Designing a nanobody against an XRE family regulator

The target is an XRE family transcriptional regulator from Aurantimonadaceae, possibly just one domain of the protein. The binding site is mostly helical, with a few loop residues. All structures and outcomes described here are computed, and none has been measured in an experiment.

Target sequence: MTAADVRQILAAACRTAGSAKAWAAANGCSPSYVAEVLAGTRDPGPKILDGLGVEKVVGYRRVTCPE

Starting nanobody: QVQLQESGGGLVQAGGSLRLSCAASERISDDTVMGWFRQGPGKEREFAAAIWLIVNYAYYADSVKGRFTISRDNDKNTVYLQMNSLKPDDTAVYYCAALPIRHRFRVSNESSYDYWGQGTQVTVSS

Backbone model:
Amino acid sequence: MTAADVRQILAAACRTAGSAKAWAAANGCSPSYVAEVLAGTRDPGPKILDGLGVEKVVGYRRVTCPE
Amino acid sequence: QVQLQESGGGLVQAGGSLRLSCAASERISDDTVMGWFRQGPGKEREFAAAIWLIVNYAYYADSVKGRFTISRDNDKNTVYLQMNSLKPDDTAVYYCAALPIRHRFRVSNESSYDYWGQGTQVTVSS
């Protein structure tokens, strides 16, 4: 599952919640973070993956030293 | 309210194949995860497979990965579970379920699913 797939699932979840702001509040995320992920300017992090229940299905990035 | 009905169950020899169908009473929205769960004799119901319709992504339990394939028909009213290389341990009642995507859910957790079929029996003889 790719970051683009996660963004589509997030968009669906936000529609069901009524807005990205509503989804963010329900999942302990800032509205600006959720908006950046939806726009593609930021990758979905752990809070979004956990809120969508997809942490088990998302491929891990290669283990590398922090850049 | 969507109603789900499974079909295609039956008796099959080990190593054989079956294709289960899950017919919905109305078109299934792309904002839906469709899942298959199964309950073997004396066991708790367990996750087998799910598909995120919006992205056409399938996720499988380890016990069925590589043998089972979940898919959707072109008319979007039916979801299939193709089961190959069947084993006696696959003997179970198979349930189709639907999870409208919402703010919090787990595809492998049966409590996340709002709509359930009545189940179809699959029996795999040795």

Residues are numbered sequentially along each chain, not by an antibody scheme. Each round makes substitutions in the parent sequence, the best design so far, and is compared with it.

What happens when the binder takes W52T and F105T? W52, in CDR2, rests against the target's M1, I9 and V57, while F105, in CDR3, grazes I9, L52 and G53. The variant ranks far worse and cannot be placed reliably on the target. Threonine probably covers too little of this nonpolar surface, though either substitution could be responsible.

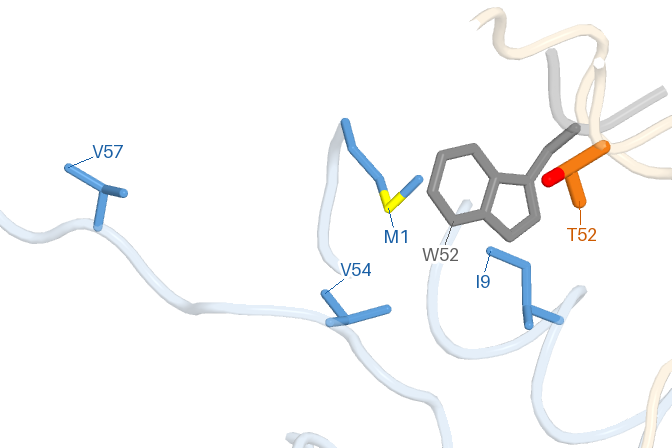
W52T beside target M1, I9, V54 and V57, with the old side chain gray, the new one orange and target residues blue. Each close-up shows one of several predicted models, with close polar atoms joined by dashes; the text counts only contacts that most of the models share.

How do Y59F and R106K fare? Y59, in CDR2, touches the target's V57. R106, in CDR3, lies against G53 and holds D50 through a salt bridge and a hydrogen bond to its backbone. The pair scores below the parent sequence. F59 has no lasting contact, and K106 pairs with the target's E55 instead, perhaps a poor exchange for the hold on D50.

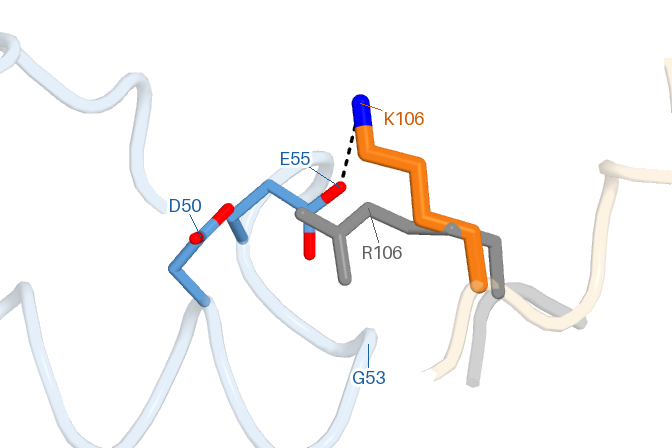
R106K with target D50, G53 and E55.

What about D31R with R104F? D31, in CDR1, sits against the target's A12 and forms a salt bridge with R15, while R104, in CDR3, only brushes N27 and G51. This combination is expected to hurt badly, and no dependable binding arrangement emerges. Arginine at 31 would face another positive charge, a plausible cause, although R104F may contribute.

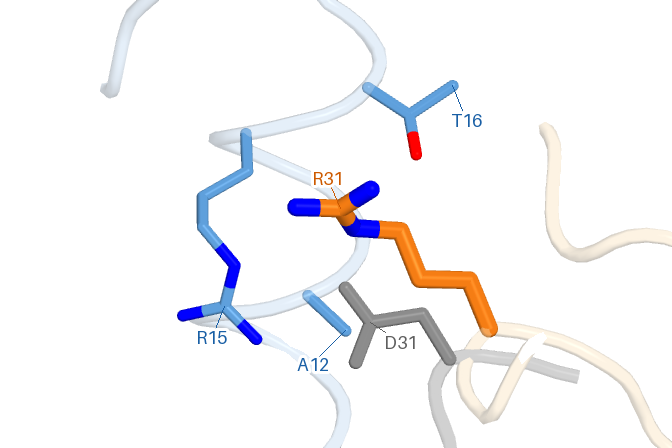
D31R with target A12, R15 and T16.

Where do H103L and R106T leave the design? H103, in CDR3, contacts the target's W23 and A26 and hydrogen-bonds to W23 through its backbone. R106 holds D50. The result ranks about level, so the parent sequence stays. L103 nestles against A17, W23 and A26, while T106 loses steady contact. A gain may offset a loss, or both substitutions may matter little.

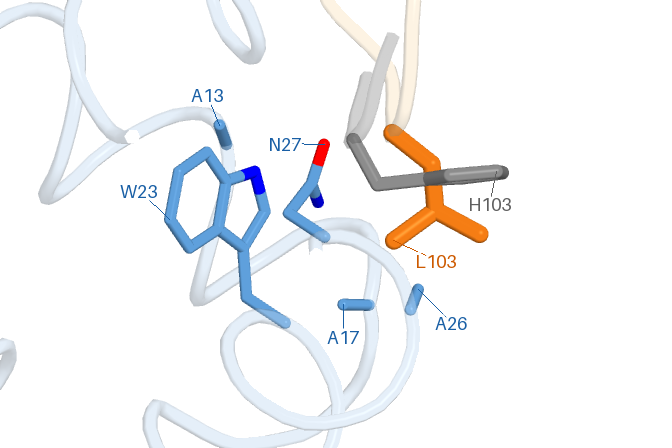
H103L among target A13, A17, W23, A26 and N27.

What comes of D31P and I54F? D31 pairs with the target's R15, and I54, in CDR2, leans on Q8. The design ranks worse, with its placement left uncertain. Proline cannot form the salt bridge and phenylalanine may crowd the helix, but the round cannot separate these effects.

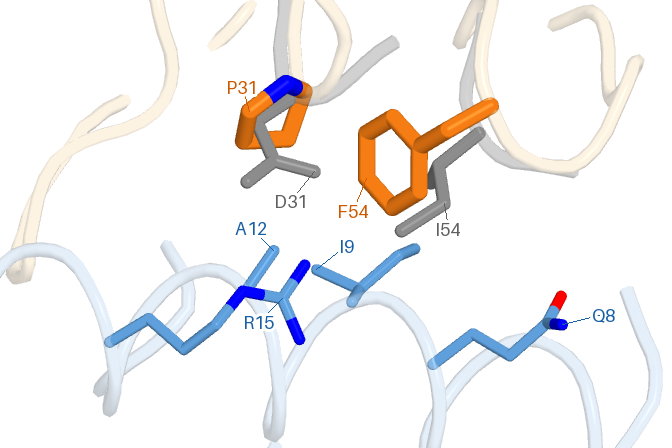
I54F and D31P with target Q8, I9, A12 and R15.

What does P100R do alone? P100, in CDR3, makes no consistent contact with the target. The variant scores above the parent sequence and replaces it. R100 lies against the target's T16 and hydrogen-bonds to it, while the binder's Y59 loses touch with V57. The long polar side chain seems to reach a partner that proline could not.

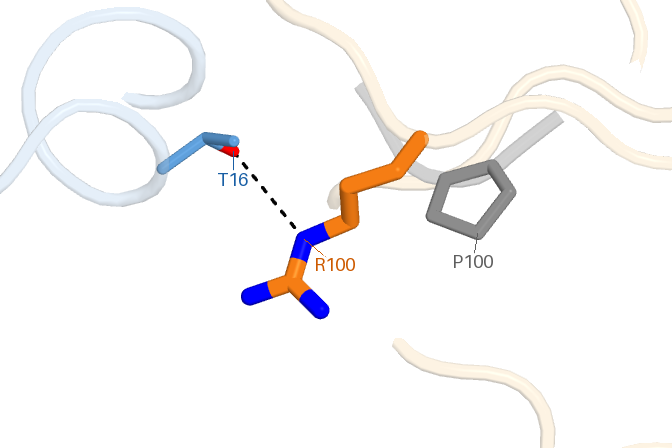
P100R next to target T16.

How do D31E and R104N compare? D31 contacts the target's A12 and R15, and R104 now shares a backbone-to-backbone hydrogen bond with G51. The ranking hardly moves, and neither substitution is kept. All those contacts survive, although the binder's R100 loses its hydrogen bond to T16. Glutamate preserves the negative charge and the bond at 104 needs no particular side chain, which may explain the tolerance.

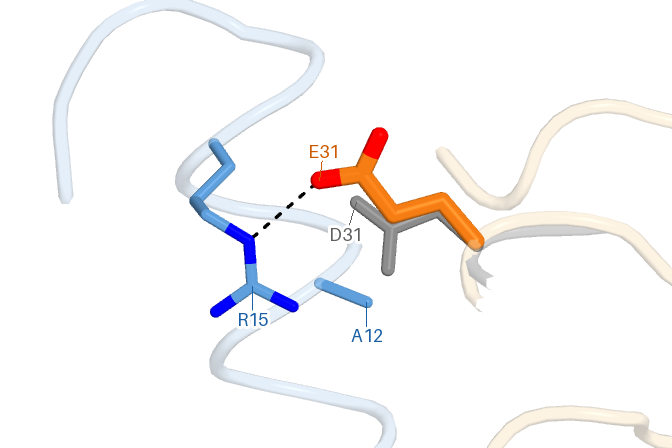
D31E with target A12 and R15.

What is the effect of F105L? In the parent sequence, F105 rests on the target's L52. The substitution is expected to hurt. L105 only skims L52 and G53, and the neighboring binder residue R106 loses its hydrogen bond to D50 and its contact with G53. A flat ring may support this part of the loop better than a branched side chain.

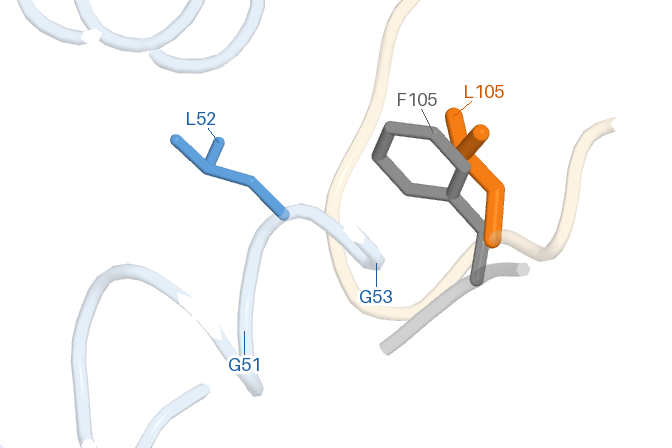
F105L near target G51, L52 and G53.

And Y59F together with F105H? Y59 now has no stable target contact, while F105 sits on L52. This design ranks better, and both substitutions are carried forward. H105 stays against L52 and adds a hydrogen bond to its backbone, the binder's R102 gains contact with T16, and F59 just grazes E55. Histidine's polar ring is the likelier contributor, though it is not tested alone.

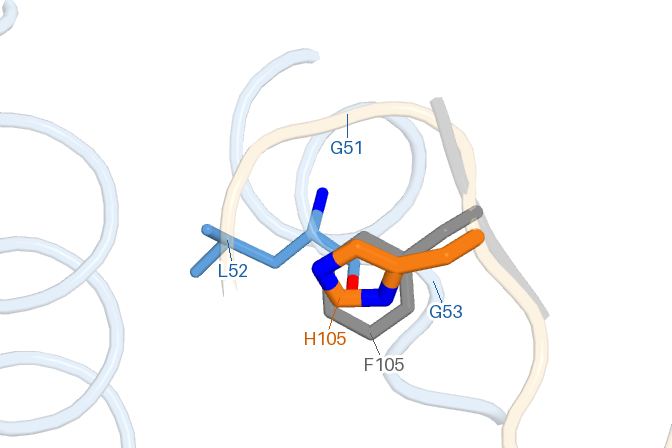
F105H near target G51, L52 and G53.

What follows from R102Y and S108P, both in CDR3? R102 lies against the target's T16 and hydrogen-bonds to W23 through its backbone, whereas S108 scarcely reaches E55. The variant scores far below the parent sequence, and its position on the target is unresolved. Proline may distort the loop, but this round alone cannot clear the tyrosine.

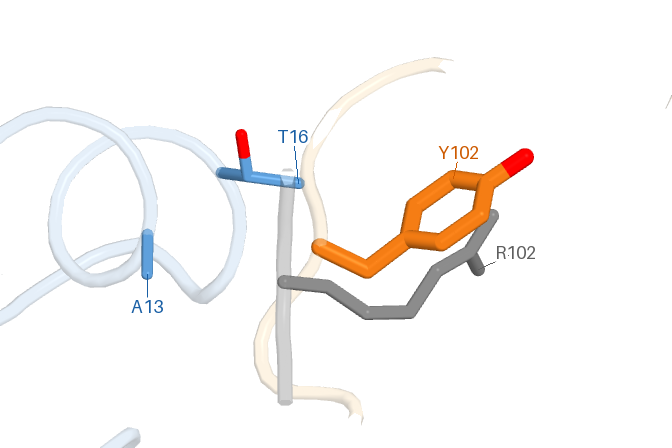
R102Y with target A13 and T16.

How does the binder respond to R104S and S108V? R104 bonds backbone to backbone with the target's G51, and S108 lightly touches E55. The pair ranks far worse. S104 keeps the bond and V108 has no regular contact, but the binder's R102 loses its hydrogen bond to W23 and H103 loses contact with N27. These neighboring losses suggest a shift in the loop.

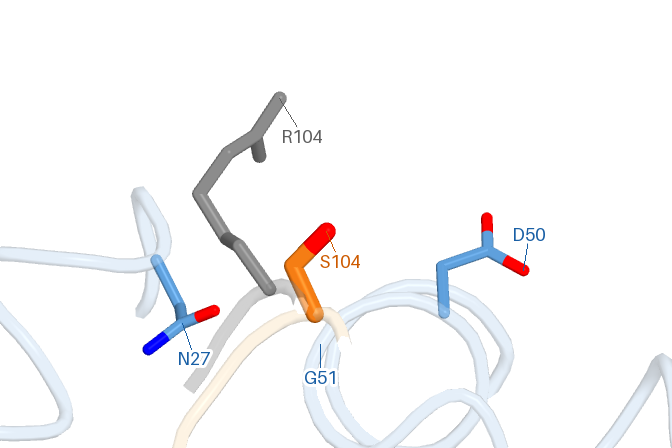
R104S with target N27, D50 and G51.

What do D31N and R106H bring? D31 forms the salt bridge to the target's R15, while R106 by now only brushes G53 and E55. They are expected to hurt greatly, and the model finds no convincing placement. Asparagine resembles aspartate but lacks its charge, so the missing salt bridge is a reasonable suspect, with R106H also possible.

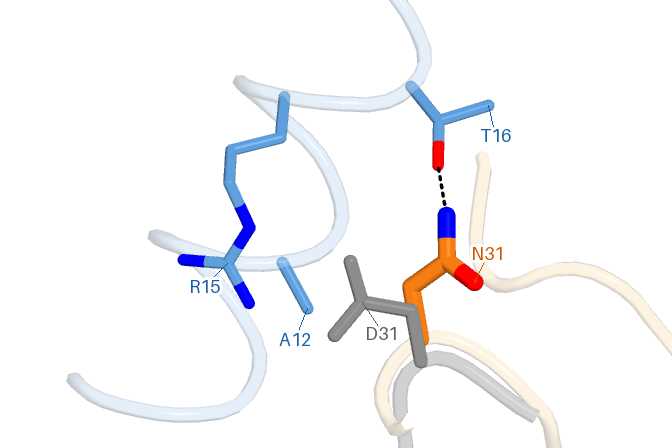
D31N with target A12, R15 and T16.

What if R102Y is paired with H103L? R102 contacts the target's T16 and bonds to W23 through its backbone, and H103 lies against W23 and N27. This variant scores above the parent sequence and takes its place. Y102 keeps the backbone bond and spreads over T16, A17 and W23, while L103 touches W23, A26, N27 and G51. The binder's H105 loses its hydrogen bond to L52. Broader nonpolar packing probably outweighs that loss, though neither substitution can take sole credit. The result also points to S108P as the likelier problem in the earlier pairing.

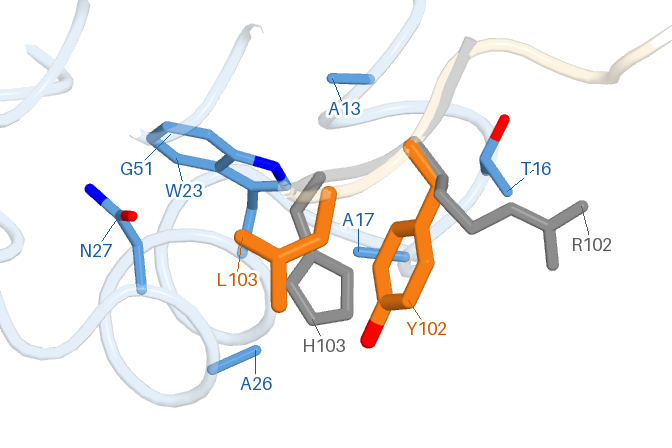
R102Y and H103L among target A13, T16, A17, W23, A26, N27 and G51.

How does Y102I fare by itself? Y102 covers the target's T16, A17 and W23. The design ranks far worse and has no trustworthy placement. Being nonpolar is apparently not enough here: isoleucine, branched close to the backbone, may lack the reach that both tyrosine and arginine offer.

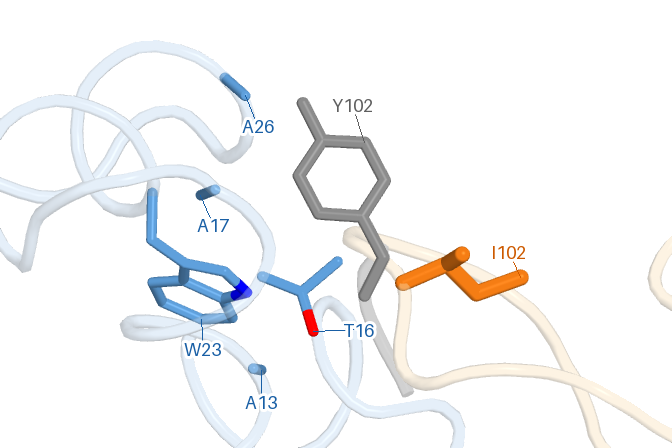
Y102I with target A13, T16, A17, W23 and A26.

What about Y57K and F59P in CDR2? Y57 rests on the target's M1, and F59 has no persistent contact. Together they score far below the parent sequence. K57 trades M1 for a salt bridge with D5, and P59 stays out of contact. Elsewhere in the binder, I101 gains contact with I9 and R100 stops packing against T16. The salt bridge evidently does not compensate, perhaps because the ring is missed or proline disturbs the backbone.

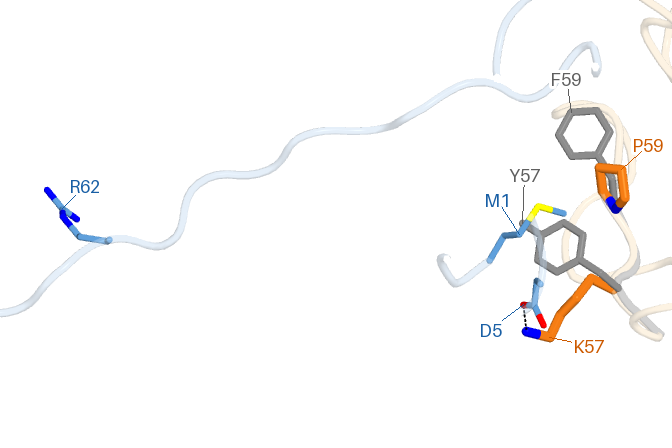
Y57K and F59P with target M1, D5 and R62.

What does Y57H do on its own? Y57 again starts against the target's M1. The variant ranks worse. H57 still touches M1, so the contacts do not explain the drop, though a smaller, more polar ring may suit methionine less well.

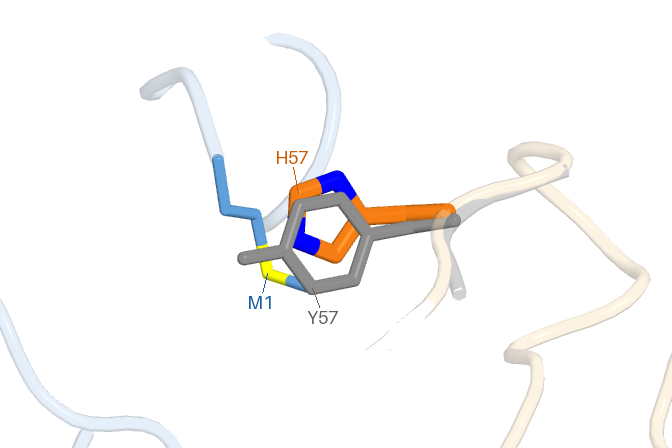
Y57H beside target M1.

What is the result of L103S? L103 sits among the target's W23, A26, N27 and G51. This substitution is expected to hurt. S103 forms a hydrogen bond with N27 but gives up the packing, suggesting that filling this space matters more than the polar bond.

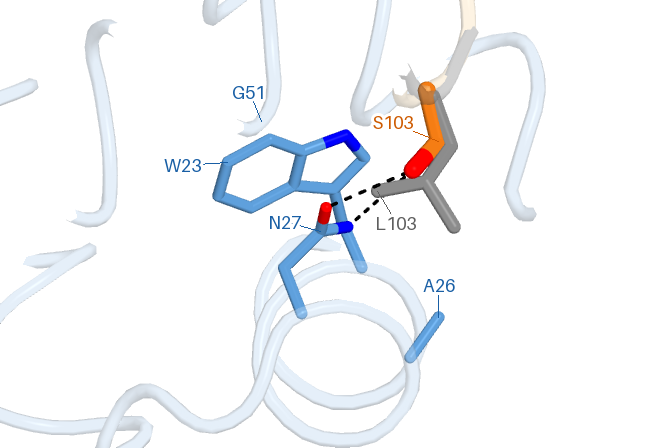
L103S with target W23, A26, N27 and G51.

The best design overall carries Y59F, P100R, R102Y, H103L and F105H. It ranks far better than the start, and its interface is predicted with confidence.

Final nanobody: QVQLQESGGGLVQAGGSLRLSCAASERISDDTVMGWFRQGPGKEREFAAAIWLIVNYAFYADSVKGRFTISRDNDKNTVYLQMNSLKPDDTAVYYCAALRIYLRHRVSNESSYDYWGQGTQVTVSS

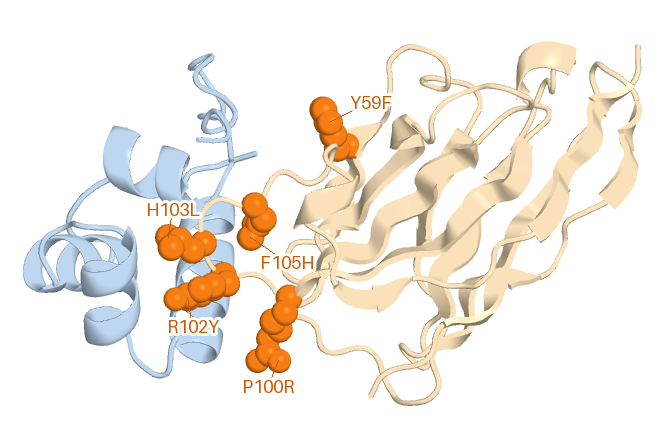
The final complex, with the target pale blue, the binder pale orange and side chains that differ from the start as orange spheres.

So what does this target want from a binder? The predictions favor a negative charge at binder position 31, aspartate or glutamate, facing the target's R15. In CDR2, the modelled interface relies on large nonpolar side chains: W52, I54, V55 and Y57 together cover the target's M1, D5, Q8, I9 and V54.

In CDR3, the predictions favor arginine at 100 to reach the target's T16, with I101 retained against A12 and A13. They also favor tyrosine at 102 and leucine at 103 around the target's W23. Binder position 104 bonds through its backbone to G51, and at 105 a ring fares better than leucine.

The substitutions predicted to hurt on their own are histidine at 57, isoleucine at 102, serine at 103 and leucine at 105. With less certainty, since they are tested only in pairs, the predictions also argue against removing the negative charge at 31, shrinking W52, placing proline at 59 or replacing S108 with proline or valine.